Design review: a minibinder against the BRCT domain-containing protein of Dehalococcoidia bacterium

Target sequence: MAEKVETEKLPLAGKEFVITGRLESLSRQEAEEKIKALGGTAKDNVTKKTTYLVRGADPGGTKLVKAQELGTPQIDEKELLRILEGKS

Starting binder: GPPPENYSPEQMARFINMLKNYFRQYAKDPEQAIRELEEVKKLPLKEQYARGMEVVEKYFPPDGAAAKKNNQ

This is the structural model for those sequences.
Amino acid sequence: MAEKVETEKLPLAGKEFVITGRLESLSRQEAEEKIKALGGTAKDNVTKKTTYLVRGADPGGTKLVKAQELGTPQIDEKELLRILEGKS
Amino acid sequence: GPPPENYSPEQMARFINMLKNYFRQYAKDPEQAIRELEEVKKLPLKEQYARGMEVVEKYFPPDGAAAKKNNQ
């Protein structure tokens, strides 16, 4: 569980991710753990609350369709890794 | 937003065109998938979204995780 910081939010606080397909550099579970460590959440379904859909190889068609219908930004693994590194 | 069962004919045509684009990107047999979508367009409008999503499930590779919506 990420430590609570009253004066600064963790980098991914309030951000919700859905991962679809397979990632090349890390497992899905590892990606979810890193997201949670940075204050974010990982879910299985795309909803209006979803911040990003992360597309790996062989993505699920239902998740792609939902993301397109809701206007959810879709990012690839490289962009996810940049976010997890905190380059900013 | 409006539920898919209430899509106008034009909204449904846009949905089906979006599916064709995804099939061209990800499906191994996009021409067959598109042919099945043409059969979906012959169904009552209220059924086309659900049937289109069945074609998606048939022609896309399995996702790494089962969606709860598929389990009902």

All structures and binding effects here are computed predictions, not measurements.

1. The candidate tries P62→G in a binder loop; binding to the target rises, per model. The proline has no lasting contact, and the glycine only grazes target D58, P59 and G60. Nearby, binder F60 gains packing against target G60, while binder D63 stops packing against target T20 and G60. Removing the rigid proline may let the loop settle more comfortably. This candidate becomes the parent.

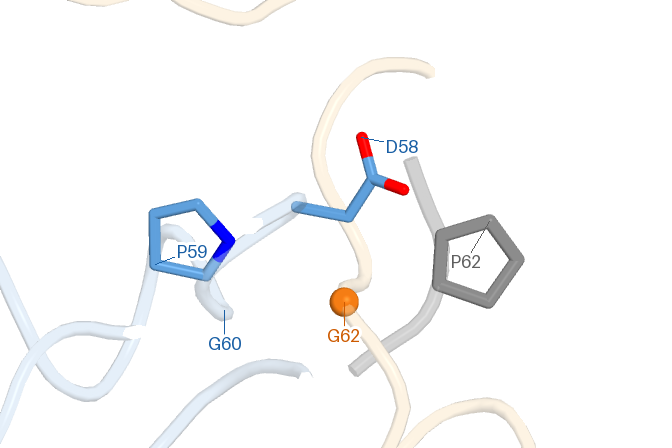
Binder P62→G beside target D58, P59 and G60, with the old side chain gray, the new one orange and target residues blue. Each close-up shows one of several predicted models, with close polar atoms joined by dashes; the text goes by what most predictions agree on, which may be fewer bonds.

2. For predicted binding, P4→M with D63→E is harmful. Binder position 4, in a loop, gives up a faint contact with target E69. Where binder D63 only skims target T20, G21, R22 and D58, the longer glutamate rests against G21 and forms a backbone hydrogen bond with D58. Binder F15 also gains packing on target V65. These added contacts do not explain the decline, and neither edit is isolated or kept.

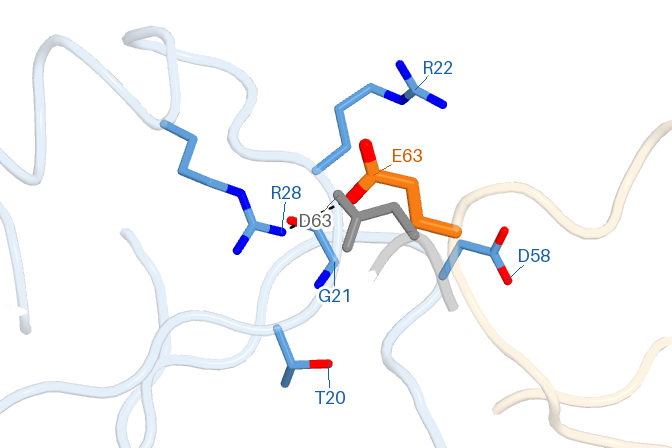
Binder D63→E with target T20, G21, R22, R28 and D58.

3. What V56→A with F60→V does to modelled binding is weaken it. In binder helix 3, alanine loses the valine's contact with target G61. In the following loop, binder V60 keeps the backbone hydrogen bond and packing with target G61 but lacks the phenylalanine's reach to target G60 and L64. Reduced coverage may be the cost, though either edit could be responsible. The parent stays.

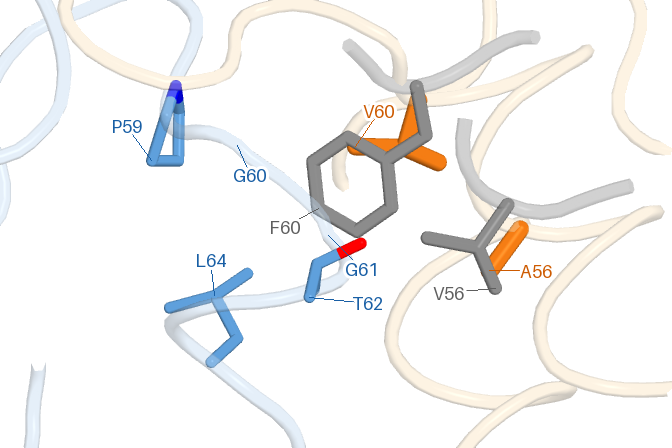
Binder V56→A and F60→V with target P59, G60, G61, T62 and L64.

4. Flagging Y49→M: probably looser than the parent, by prediction. The tyrosine in binder helix 3 lies against target E69 and hydrogen-bonds to it, whereas methionine finds no stable partner. Binder F15 gains packing on target V65, but that apparently cannot replace a hydroxyl donating to a carboxylate. The edit is dropped.

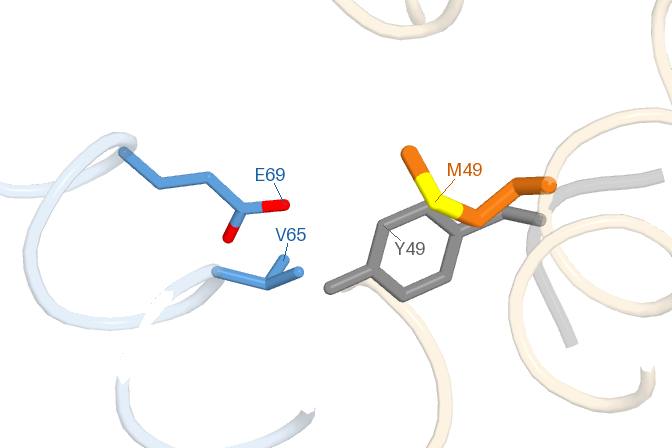
Binder Y49→M with target V65 and E69.

5. With D63→A tried, binding drops sharply, per model. The binder's loop aspartate only brushes target T20, G21, R22 and D58, yet the alanine candidate cannot be placed reliably on the target. Such light contacts do not explain so large an effect, though the negative charge may help orient the loop near the target's basic residues. The parent stays.

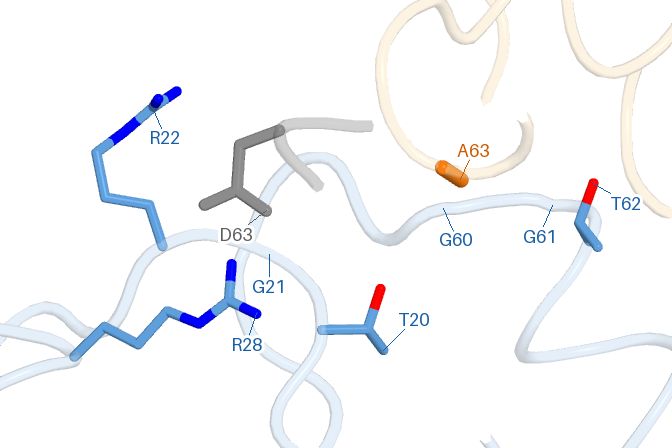
Binder D63→A, laid onto the parent's pose, with target residues including T20, G21, R22 and R28.

6. For binding to the target, F15→L with E57→K is predicted to be harmful. Leucine in binder helix 1 sits against target V65, which the phenylalanine only grazes in this parent. Position 57 in helix 3 skims target T62 with either charge. Binder Y22 gains a hydrogen bond to target Q74 but loses packing on V65, and binder F60 loses packing on target G60. Altered packing or the charge reversal could be responsible; neither edit is kept.

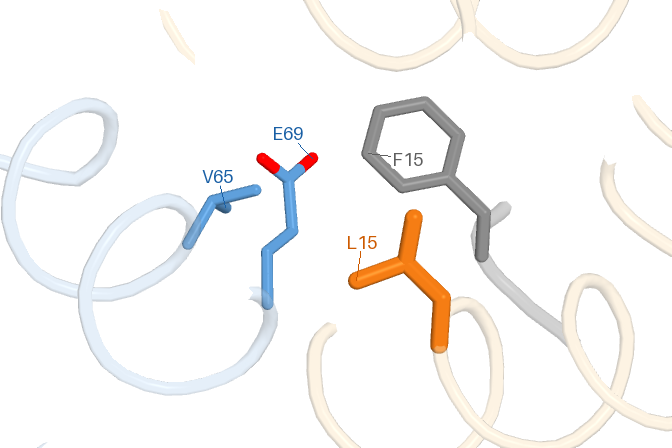
Binder F15→L with target V65 and E69.

7. What L19→V with K20→R does to predicted binding is strengthen it. Both sit in binder helix 1, where position 19 still just grazes target V65 and position 20 still has no lasting contact. The difference appears in a loop, as the backbone of binder G64 gains hydrogen bonds to target R22 and the backbone of target D58. The benefit seems indirect and cannot be assigned to either edit. Both pass into the new parent.

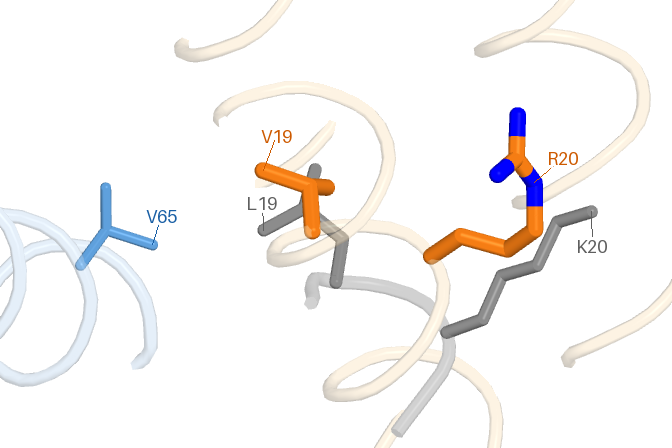
Binder L19→V and K20→R with target V65.

8. Flagging Y7→N: expected to be looser than the parent. This binder loop tyrosine hydrogen-bonds to target E69 in the parent, while asparagine holds no contact, probably because it is too short. The hydrogen bonds from binder G64 to target R22 and D58 also disappear. Tyrosine stays.

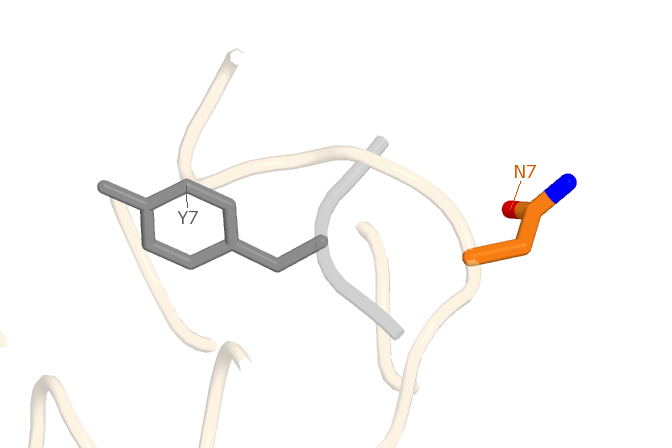
Binder Y7→N, with the parent laid onto the new pose and no target residue close enough to draw.

9. The candidate tries Y7→S; binding drops steeply, per model. Again the bond to target E69 goes, as do those from binder G64 to target R22 and D58. A hydroxyl alone seems insufficient without the ring that carries it outward. The contacts do not show why serine fares worse than asparagine. The edit is dropped.

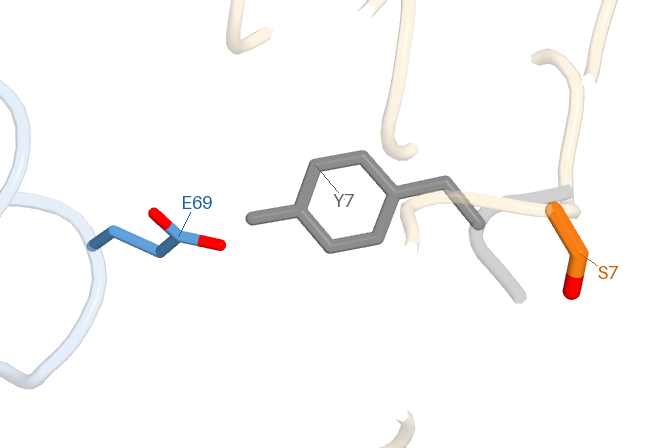
Binder Y7→S with target E69.

10. For modelled binding, G64→S is harmful. The binder glycine bonds through its backbone to target R22 and D58, and serine keeps no stable contact. Glycine allows backbone angles that other residues find costly, so even a small side chain may reshape this loop. The parent stays.

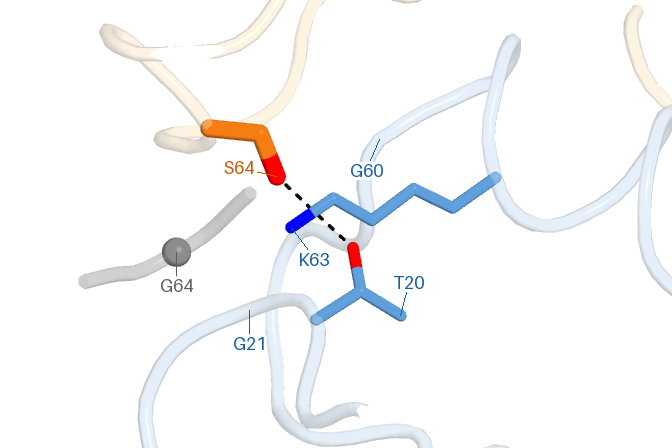
Binder G64→S, with the parent laid onto the new pose, near target T20, G21, G60 and K63.

11. What F60→M does to computed binding is strengthen it. Methionine keeps the binder loop's backbone hydrogen bond and packing with target G61, but gives up the ring's contacts with target P59, G60 and L64. Binder Y22 gains a hydrogen bond to target Q74, while binder D63 loses its bonds to target G21 and D58, and binder G64 its bond to target R22. A flexible side chain may fit more easily here, though the contacts alone do not explain the gain. This becomes the parent.

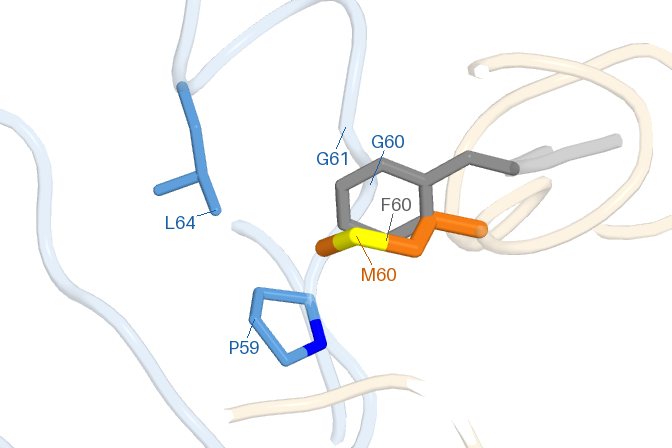
Binder F60→M with target P59, G60, G61 and L64.

12. Flagging Y22→W with G62→L: predicted to be far looser than the parent. Tryptophan in binder helix 1 lies against target L64, V65 and Q68, but loses the tyrosine's hydrogen bonds to the target's L64 backbone and Q74. The loop leucine only skims target D58 and G60, and binder D63 regains a bond to the backbone of target G21. The missing hydroxyl is a plausible cause, but leucine may also strain the loop. Neither edit is kept.

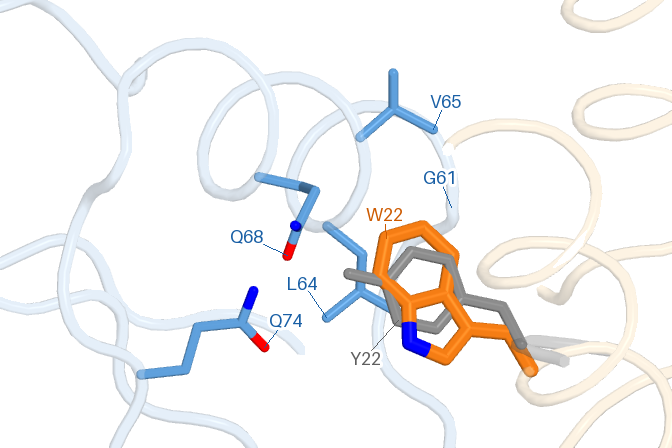
Binder Y22→W with target G61, L64, V65, Q68 and Q74.

13. With M53→F tried, binding drops, per model. Methionine in binder helix 3 rests against target T62 and V65; phenylalanine keeps these contacts and also reaches target K66. The wider contact does not help, perhaps because a rigid ring adapts less well to the target helix. Methionine stays.

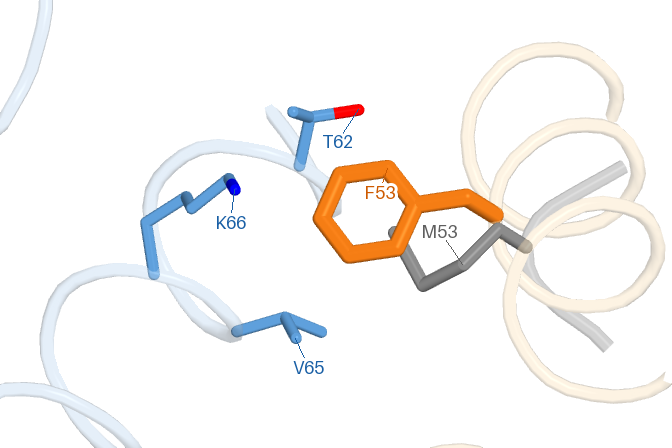
Binder M53→F with target T62, V65 and K66.

14. For predicted binding, Q72→N is inconsequential. Neither amide makes lasting contact from the binder's C-terminus, so shortening the side chain presumably leaves the interface alone. The parent is unchanged.

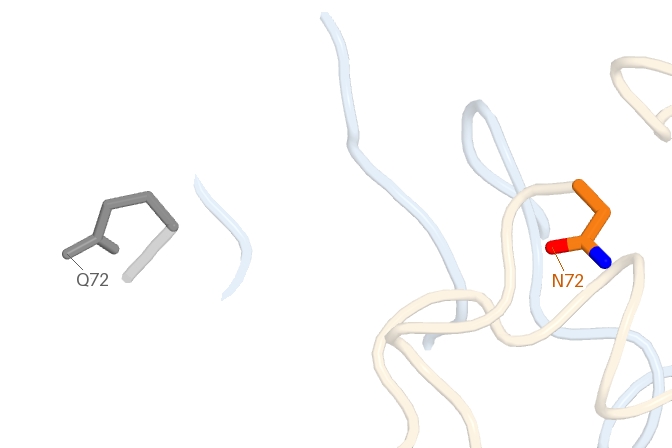
Binder Q72→N, with the parent laid onto the new pose and no target residue near enough to show.

15. What E57→D does to modelled binding is leave it about as is. In this parent, the glutamate of binder helix 3 hydrogen-bonds to target T62, which the shorter aspartate hardly reaches. That bond seems to contribute little, perhaps because water can replace it. The edit is not carried forward.

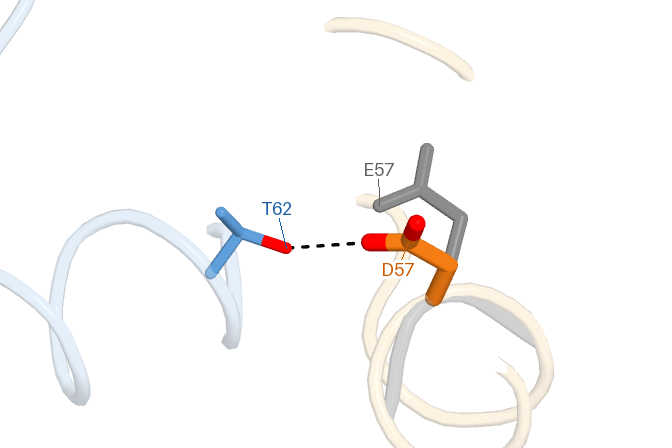
Binder E57→D with target T62.

16. Flagging D63→Y: expected to be much looser than the parent. The binder's loop aspartate now forms a salt bridge with target R28, and the tyrosine candidate has no dependable placement on the target. Small alanine and bulky tyrosine fare alike, which suggests that the lost carboxylate matters more than the size of its replacement. Aspartate stays.

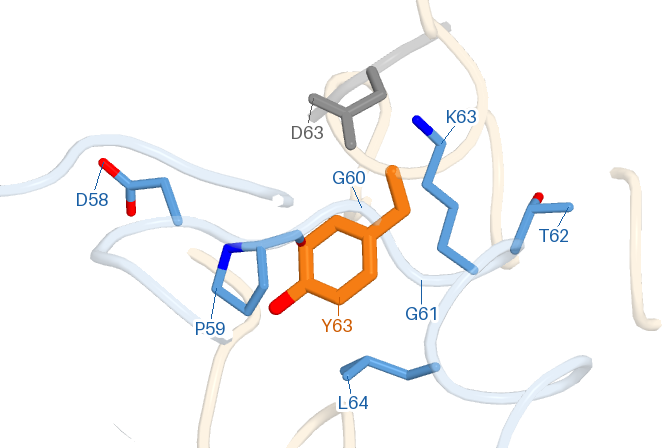
Binder D63→Y, laid onto the parent's pose, with target D58 through L64.

17. The candidate tries V56→Q; binding falls, per model. Valine in binder helix 3 sits against target G61. Glutamine keeps that contact and adds packing and hydrogen bonds with target T62, including its backbone. These gains do not explain the result; burying a polar amide may cost more than its bonds return. The parent stays.

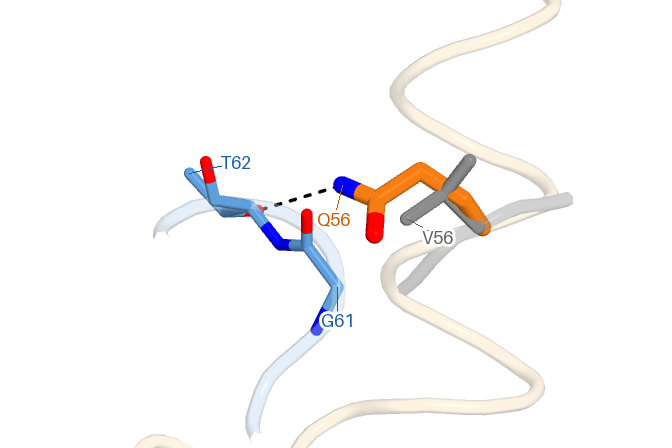
Binder V56→Q with target G61 and T62.

18. For computed binding, M18→I with G62→D makes little difference. Isoleucine in binder helix 1 keeps the methionine's contact with target Q68 but loses V65. Where the loop glycine only grazes the target, aspartate lies against target G60 and K63 and forms a salt bridge with that lysine. A loss and a gain may cancel, or both may be minor. Neither edit is kept.

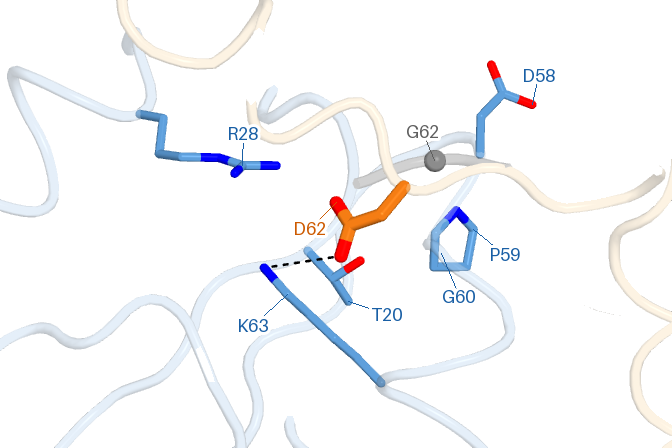
Binder G62→D with target residues including D58, P59, G60 and K63.

The best design overall is candidate 11, carrying P62→G, L19→V, K20→R and F60→M. It is predicted to bind far better than the start, with a confidently modelled interface.

Final binder: GPPPENYSPEQMARFINMVRNYFRQYAKDPEQAIRELEEVKKLPLKEQYARGMEVVEKYMPGDGAAAKKNNQ

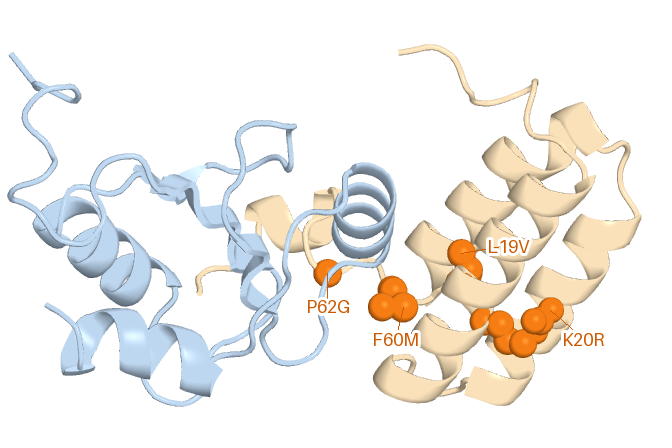
The final complex, with the target pale blue, the binder pale orange and side chains that differ from the start as orange spheres.

The predictions favor a binder that covers the target's P59 to V65 stretch with largely nonpolar side chains, here binder F15, M18, Y22, Y26, M53, V56 and M60. Methionine is preferred to phenylalanine at binder positions 53 and 60, and valine to glutamine at 56, although the alternatives touch more of the target.

For the polar contacts, the predictions favor tyrosine, which combines reach with a hydroxyl. Binder Y7 and Y49 bond to target E69, and binder Y22 to the target's L64 backbone and Q74, though the evidence for Y22 comes from a paired edit. In the binder loop, they favor glycine over proline at 62, glycine over serine at 64, and especially aspartate at 63, facing target R28. Binder V19 and R20 help as a pair, apparently indirectly, while positions 57 and 72 tolerate conservative changes.

The predictions argue against removing the charge at binder position 63, replacing the tyrosines that reach target E69, or adding bulk merely to gain contacts.